The site on this redox protein, a regulator of disulfide bond formation, poses a mixed chemical problem. Hydrophobic side chains lie among acidic residues, lysines and exposed loop backbone, so a binder has to cover the greasy surface without stranding polar groups away from water. The structures and binding effects described here are all computed, not measured.

The target sequence is: METKEYNLVDYVCPLSRIKAAQVLNGLSPGDGARIILGDGESLKSVAQELKVRGIKPEFEKESETRFVLTVVR

The starting antibody Fv is: VH: EVQLVQSGAEVKKPGESLKISCKGSGYDLTDDYIGWVRQMPGKGLEWMGMIYLDETGARYSPSFQGQVTISADKSITTAYLQWSSLKASDTAMYYCARYDSGSLDDDENPWGQGTLVTVSS VL: DIVMTQTPLSSPVTLGQPASISCRSSQSLTDEFAGVYVSWLQQRPGQPPRLLIYKASNLASGVPDRFSGSGAGTDFTLKISRVEAEDVGVYYCMQFYQLPLTFGGGTKVEIK

Folding the sequences together gives this model.
């Protein structure tokens, strides 16, 4: 099991959601991802992507411009 | 349609504070970013930063980080650009613009009419 | 930061003749699935900028079809098939791929 960090803070919606989806599509079974986003619109969009996929993330707000979603699968 | 209306022209002295505004019309602005752009006299466009209207955190160009404050009040669909201490080099036209967060077919990128800020002693 | 380089800086054009403006980026602005993150703006004298082209090649609403955009990767082009007097102004490319958002330096189109 391995968790990689994906820094997407410099992408805004909709590209941030598309990049996050690419990360999720590339995960091997049992691996995790820390997806880091730079704005609230991107966070809302990526959270919706996770909901559509049935993935429940752990969420941490590191700052007003860093939002972290941690997922496994 | 979506329109952005900016506050009026300002004449200020160095060291004074200033807060200018960009008011949007239309309820669809909640899914959009509002950006600020500087145009110095006779010069090109410079992106200063942007804010998602439903948030308190702004993202800044490195050239403007720490030089200005971008904020918003979503209850009145308004974004702000603020200086704590103006310099003569802040003399410029300032535009706000809505940045598309949405669809492949979204051709809406409205710009405000501009706010001329003149800083002179 | 993504640098956007426009050429030419000035484009004097005879009325009715074509104009072509180039924009080059310091890195690819194309995502395989999301498309091309370049816009073109027109700023007429004394006016705010307005959107002409979005996602490199899509004509914004109300823009005449004599305007067209093309390009992918790092090379983008705005063309005016027949320049009219109302086309005088400064044209900017802008990338929306990564923060900070950046503009090209501008190209002044004028009638000679």
């Amino acid at each position: 099991m391995e968790t990689k960090e994906y820094n997407l803070v410099d992408y805004v919606c909709p590209l941030s959601r598309i990049k996050a989806a690419q990360v999720l599509n590339g995960l091997s079974p049992g691996d995790g991802a820390r997806i880091i986003l730079g704005d609230g619109e991107s966070l809302k969009s990526v959270a919706q992507e996770l909901k559509v996929r049935g993935i429940k993330p752990e969420f941490e707000k590191e700052s007003e411009t860093r939002f972290v979603l941690t997922v496994v699968r | 349609e979506v329109q952005l209306v900016q506050s009026g022209a300002e004449v200020k002295k160095p060291g004074e504070s200033l807060k200018i505004s960009c008011k949007g019309s239309g309820y669809d602005l909640t899914d959009d970013y509002i950006g600020w752009v500087r145009q110095m006299p006779g010069k090109g466009l410079e992106w200063m930063g942007m804010i998602y209207l439903d948030e308190t955190g702004a993202r800044y160009s490195p050239s403007f980080q720490g030089q200005v404050t971008i904020s918003a009040d979503k209850s009145i669909t308004t974004a702000y650009l603020q200086w704590s201490s103006l310099k003569a080099s802040d003399t410029a036209m300032y535009y706000c613009a809505r940045y598309d967060s949405g669809s492949l077919d979204d051709d809406e990128n409205p710009w405000g009419q501009g706010t001329l800020v003149t800083v002179s002693s | 930061d993504i640098v956007m380089t426009q050429t030419p800086l000035s484009s004097p054009v005879t009325l009715g003749q074509p104009a072509s403006i180039s924009c080059r980026s310091s890195q690819s602005l194309t995502d395989e699935f999301a498309g091309v993150y370049v816009s073109w703006l027109q700023q007429r004298p004394g006016q705010p900028p307005r959107l002409l082209i979005y996602k490199a090649s899509n004509l914004a609403s109300g823009v005449p079809d004599r305007f067209s955009g093309s390009g992918a990767g790092t090379d983008f082009t705005l063309k005016i098939s027949r320049v009219e007097a109302e086309d005088v102004g400064v044209y900017y490319c802008m990338q929306f791929y990564q923060l900070p958002l950046t503009f090209g330096g501008g190209t002044k189109v004028e009638i000679k």

HC and LC mark the binder's heavy and light chains, each numbered sequentially, and residues without a chain label are the target's. At the start, the heavy chain meets the loop from Val9 to Cys13 and the stretch from Gly38 to Lys44. The light chain shares that loop and covers the helix bearing Leu15 and Lys19.

## Step 1: HC R59L and HC S101N

Against the running best, still the starting design, HC R59L with HC S101N loses heavily on predicted binding. HC Arg59, in CDR-H2, forms a salt bridge with Asp10 and hydrogen bonds to the backbone of Val9 and Gly38, which a leucine side chain cannot do. HC Ser101, in CDR-H3, rests against Cys13 and Glu41. The variant cannot be placed reliably on the target, and this step does not separate the two replacements.

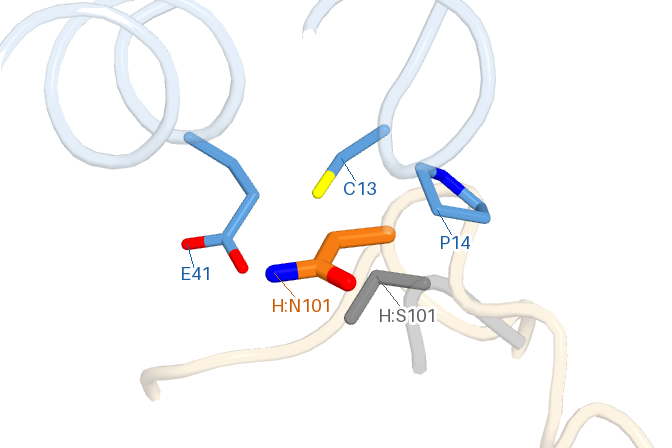
HC S101N, laid onto the earlier pose near Cys13, Pro14 and Glu41, with the old side chain gray, the new one orange and target residues blue. Only one of the repeated predictions is pictured each time, with dashes for its possible hydrogen bonds; some don't hold up in repeat predictions, and the text doesn't count them.

## Step 2: HC G57L and LC D31E

Relative to the running best, HC G57L with LC D31E is predicted to bind worse. In CDR-H2, leucine leans on Glu64, which glycine only grazes. In CDR-L1, the longer acid keeps the Leu15 contact and Lys19 salt bridge and adds a hydrogen bond to Gln22. These gains do not explain the loss, and either replacement could be responsible.

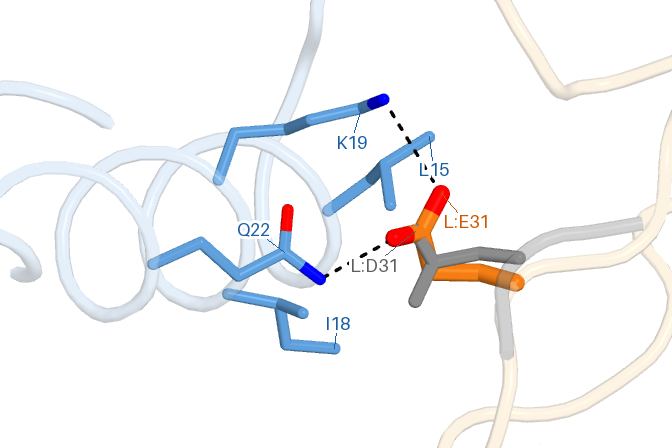
LC D31E beside Leu15, Ile18, Lys19 and Gln22.

## Step 3: LC V36T and LC Q98K

For LC V36T with LC Q98K, predicted binding is up. Neither valine nor threonine at LC 36, in CDR-L1, makes lasting contact with the target. In CDR-L3, lysine keeps glutamine's contact with Tyr11 and also reaches Asp10. A positive charge near that acid plausibly helps, although no salt bridge appears and the credit cannot be divided. Both replacements are carried forward.

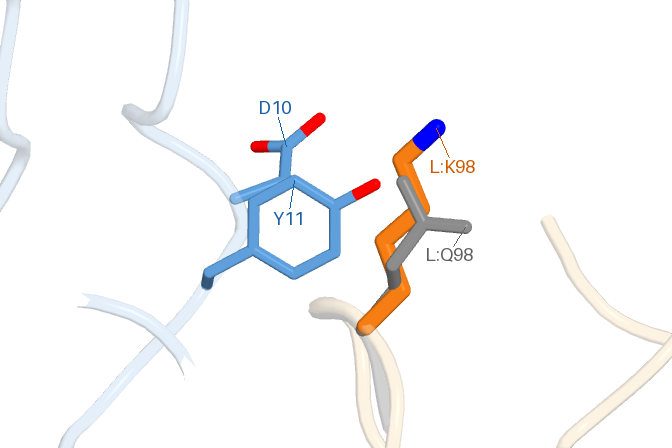
LC Q98K beside Asp10 and Tyr11.

## Step 4: HC D31E

Taken on its own, HC D31E appears neutral for predicted binding. This CDR-H1 aspartate pairs with Lys44 but also sits near the like charge of Glu41. Glutamate loses the salt bridge and only brushes Glu41, so lost attraction and eased repulsion may cancel. The running best keeps aspartate.

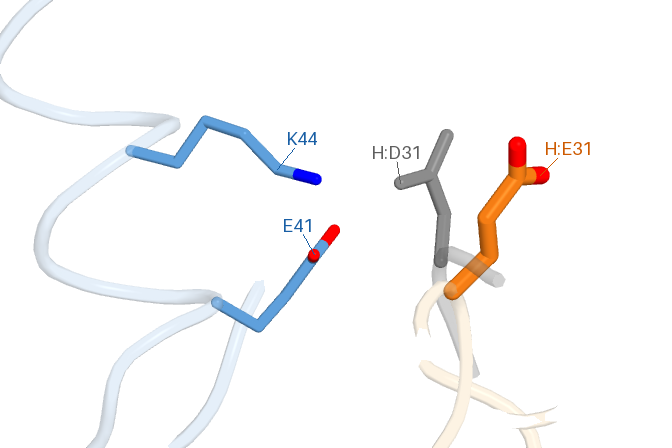
HC D31E near Glu41 and Lys44.

## Step 5: LC Y37P

Against the running best, LC Y37P is expected to lose on binding by a wide margin. The CDR-L1 tyrosine lies against Leu15, whereas proline has no persistent contact. Other residues pick up hydrophobic contacts, but HC Tyr33 loses its hold on Val12 and the Cys13 backbone. Removing the ring and constraining the backbone seems to disturb the fit of both chains.

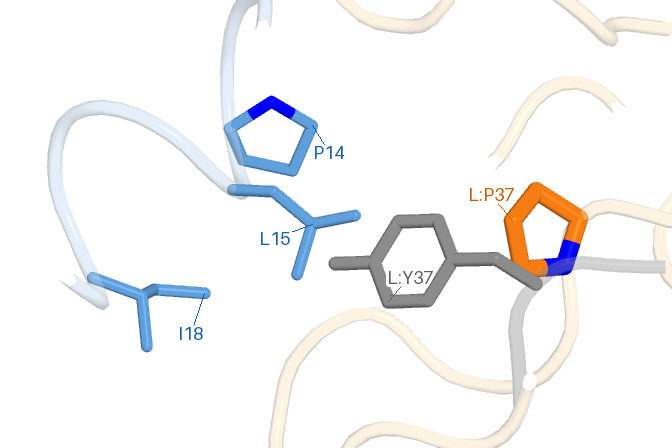
LC Y37P near Pro14, Leu15 and Ile18.

## Step 6: HC G57R

Relative to the running best, HC G57R is predicted to bind less well. Arginine turns a glancing contact with Glu64 into a salt bridge, which looks attractive locally. However, HC Glu55 now approaches the like charge of Asp39 while gaining a hydrogen bond to the Gly40 backbone. A bulky side chain in place of flexible glycine may cost this loop more than its contacts repay.

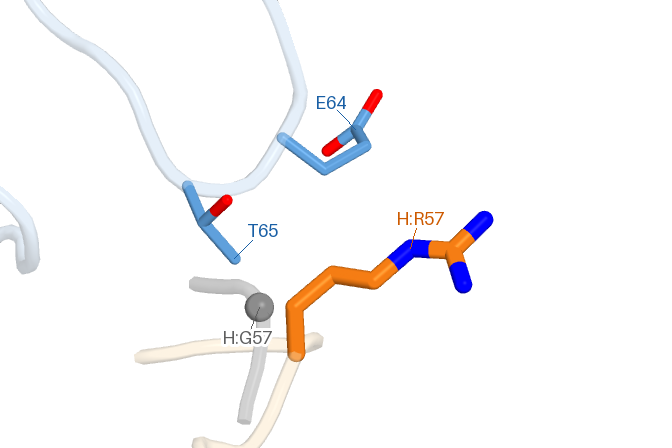
HC G57R beside Glu64 and Thr65.

## Step 7: LC Y97V

The prediction for LC Y97V is that binding goes down. This CDR-L3 tyrosine spans Tyr11 and Leu15 and hydrogen-bonds to Lys19. Valine retains only Leu15, and neighboring LC Lys98 loses touch with Asp10. Valine is hydrophobic but seemingly too short to fill the space.

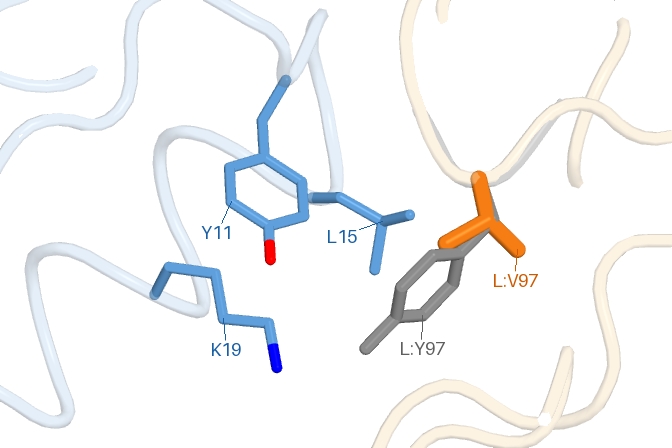
LC Y97V among Tyr11, Leu15 and Lys19.

## Step 8: LC Y97F

By itself, LC Y97F appears to leave modelled binding about the same. Phenylalanine gives up the Lys19 hydrogen bond but still covers Tyr11 and Leu15. Set beside valine, this suggests that the ring does the work, while the hydrogen bond may offer little beyond what water provides. Tyrosine stays.

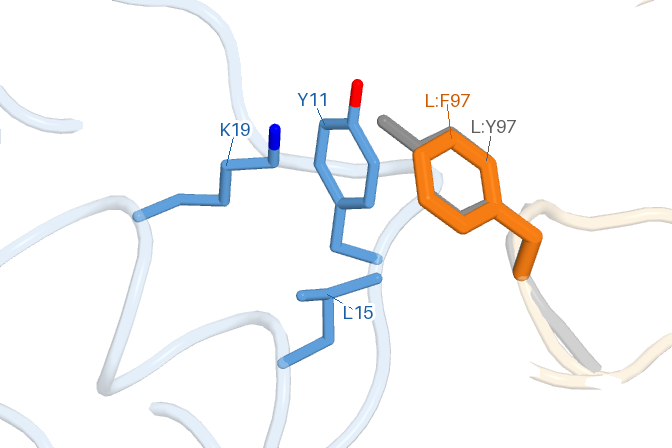
LC Y97F among Tyr11, Leu15 and Lys19.

## Step 9: HC G102W and LC L99R

Against the running best, HC G102W with LC L99R loses on computed binding. In CDR-H3, glycine skims Pro14, while tryptophan contacts Ser45 and hydrogen-bonds to Glu41. In CDR-L3, arginine preserves leucine's contacts with Asp10 and Val12, adding a salt bridge to Asp39 and hydrogen bonds to the Val9 and Tyr11 backbone. The contacts alone do not account for the result. Loop strain or the cost of burying a charge might, but neither replacement is tested alone.

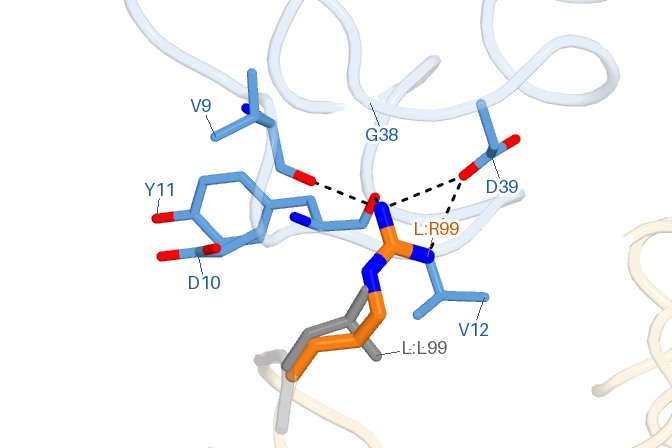
LC L99R with Val9 through Val12, Gly38 and Asp39.

## Step 10: HC Y52F and HC S101F

Relative to the running best, HC Y52F with HC S101F is expected to bind worse. Without its hydroxyl, HC 52 in CDR-H2 still touches Glu41 but loses the hydrogen bond to it, along with the Gly40 contact. HC Ser101 also hydrogen-bonds to Glu41 in the running best, and its phenylalanine replacement lies on Val12 instead. Depriving one carboxylate of two donors is a plausible cost.

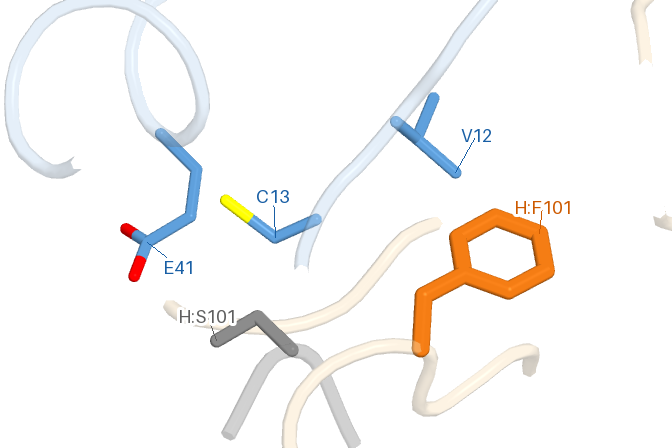
HC S101F near Val12, Cys13 and Glu41.

## Step 11: HC S101F

For HC S101F alone, computed binding is down. Phenylalanine again trades the Glu41 hydrogen bond for contact with Val12, and HC Tyr33 loses its bond to the Cys13 backbone. This replacement is enough to cause a loss, perhaps by crowding a polar spot. The effect of HC Y52F alone remains open.

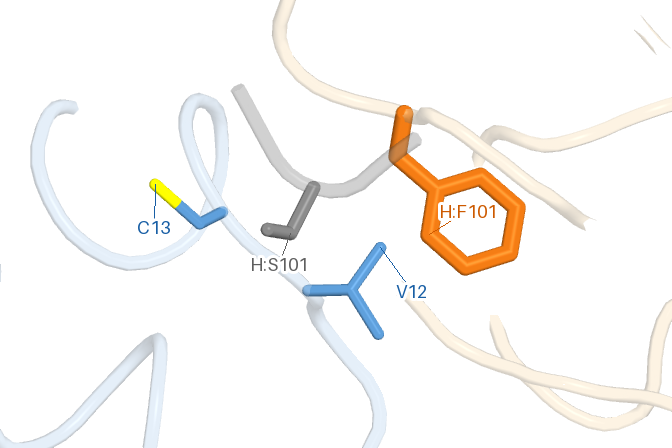
HC S101F near Val12 and Cys13, with the old binder laid onto the new pose.

## Step 12: HC Y33D and LC Y37H

Taken together, HC Y33D and LC Y37H are predicted to disfavor binding strongly. HC Tyr33, in CDR-H1, nestles against Val12, Asp39 and Glu41 and hydrogen-bonds to Asp39 and the Cys13 backbone, while LC Tyr37 covers Leu15. Neither new residue holds a contact, and HC Asp54 and HC Glu55 end up near target acids. Losing two large rings while adding negative charge opposite an acidic patch is the likely trouble, in unknown proportions.

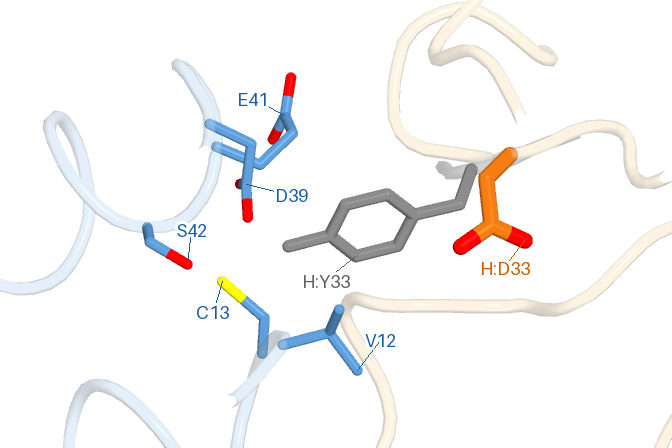
HC Y33D with Val12, Cys13, Asp39 and Glu41.

## Step 13: HC T56P and LC Y97V

Against the running best, HC T56P with LC Y97V loses on modelled binding. Proline in CDR-H2 merely exchanges a faint contact with Gly40 for one with Glu64. Valine again keeps Leu15 but abandons Tyr11 and Lys19. Since it loses on its own in step 7, it could explain this result without any harm from proline.

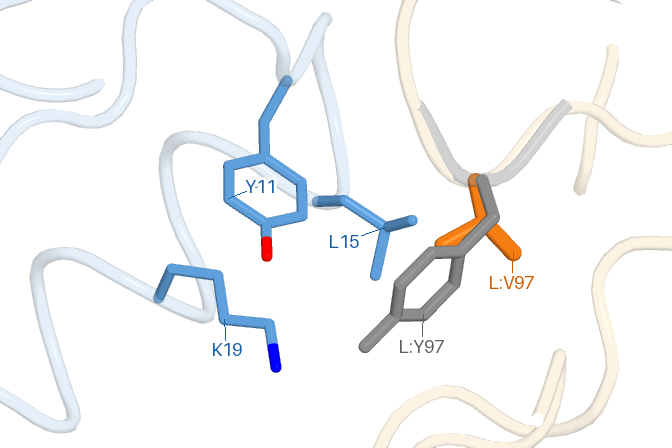
LC Y97V beside Tyr11, Leu15 and Lys19.

## Step 14: HC R59G

Relative to the running best, HC R59G is predicted to bind far worse. Glycine removes the side chain that pairs with Asp10, hydrogen-bonds to the Val9 backbone and rests on Thr65. No trustworthy bound arrangement emerges, which suggests that the arginine anchors the complex.

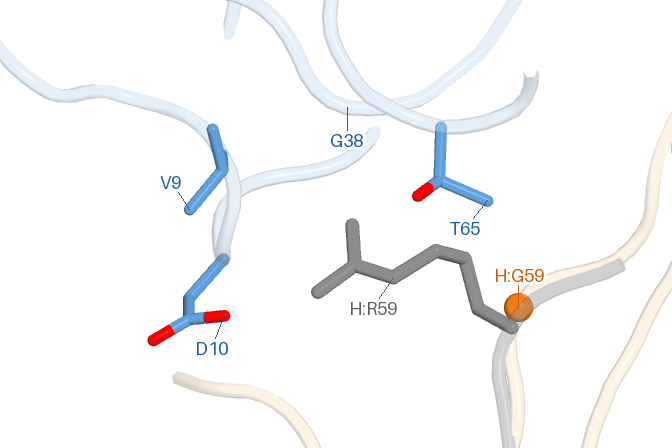
HC R59G, laid onto the earlier pose near Val9, Asp10, Gly38 and Thr65.

## Step 15: HC D31S and HC D106G

For HC D31S with HC D106G, expected binding is flat. Serine sheds both the Lys44 salt bridge and the repulsion from Glu41, echoing step 4. HC 106, in CDR-H3, has no regular target contact as either residue. Both acids seem dispensable, but the running best is unchanged.

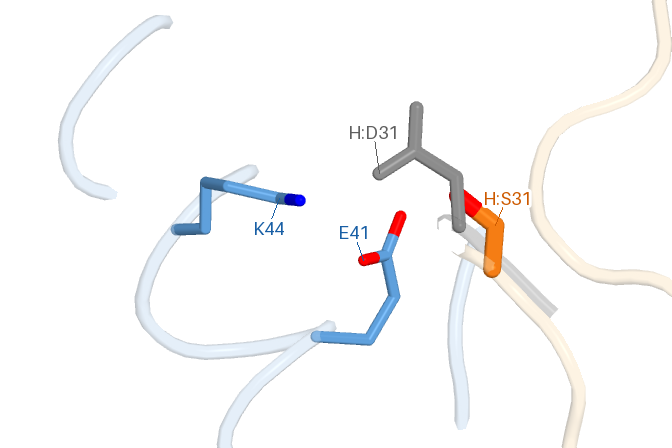
HC D31S near Glu41 and Lys44.

## Step 16: HC R59Y

Taken on its own, HC R59Y appears to weaken predicted binding greatly. Tyrosine offers bulk and a hydrogen-bond donor but no charge for Asp10, and again the binder's placement is uncertain. Size alone apparently cannot stand in for arginine's guanidinium group.

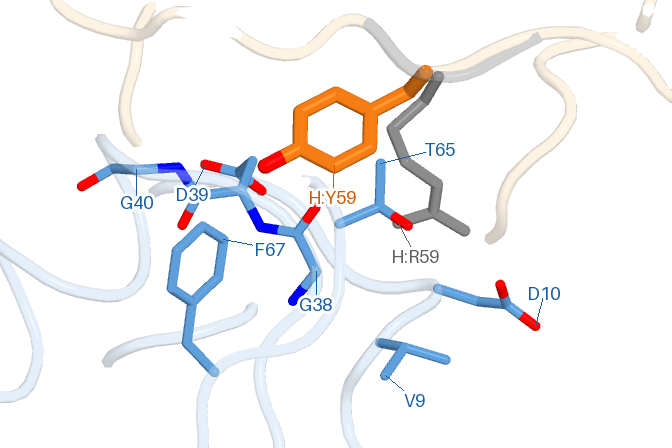
HC R59Y, laid onto the earlier pose near Val9, Asp10, Gly38, Thr65 and Phe67.

## Step 17: HC Y33W

Against the running best, HC Y33W wins on predicted binding. Tryptophan stays against Val12 and Asp39 but exchanges tyrosine's hydrogen bonds for one to Glu41, which HC Tyr52 relinquishes. HC Ser103 now bonds to the Cys13 backbone, HC Asp105 meets Pro14, and HC Asp31 no longer crowds Glu41. The indole seems to suit this partly greasy, partly acidic surface while letting CDR-H3 settle closer. The replacement is kept.

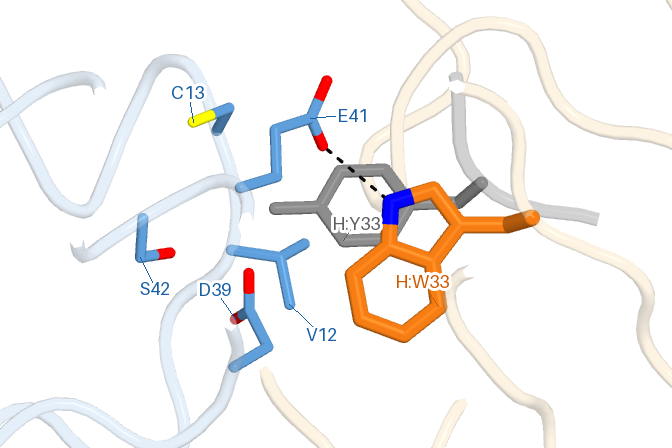
HC Y33W with Val12, Cys13, Asp39 and Glu41.

## What this target wants

The overall best design carries HC Y33W, LC V36T and LC Q98K. It is predicted to bind far better than the start, with moderate confidence in the modelled interface.

Its sequence is: VH: EVQLVQSGAEVKKPGESLKISCKGSGYDLTDDWIGWVRQMPGKGLEWMGMIYLDETGARYSPSFQGQVTISADKSITTAYLQWSSLKASDTAMYYCARYDSGSLDDDENPWGQGTLVTVSS VL: DIVMTQTPLSSPVTLGQPASISCRSSQSLTDEFAGTYVSWLQQRPGQPPRLLIYKASNLASGVPDRFSGSGAGTDFTLKISRVEAEDVGVYYCMQFYKLPLTFGGGTKVEIK

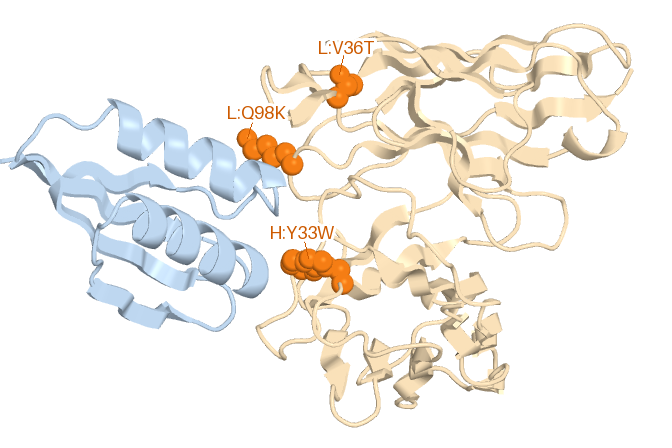
The final complex, with the target pale blue, the binder pale orange and side chains that differ from the start as orange spheres.

The predictions favor arginine at HC 59, facing Asp10 and the nearby backbone, supported by aromatic rings: tryptophan at HC 33 over Val12 and Asp39, tyrosine at LC 37 on Pro14 and Leu15, and tyrosine or phenylalanine at LC 97 across Tyr11 and Leu15. They also favor keeping glycine at HC 57 and a small, polar serine at HC 101. Lysine at LC 98 and threonine at LC 36 are supported only as a pair, and HC 31 tolerates either acid or serine.

They argue against replacing the arginine, shrinking the rings or forcing bulk into those small loop positions. Extra salt bridges and hydrogen bonds are a poor guide here, since several variants gain them and still lose predicted binding.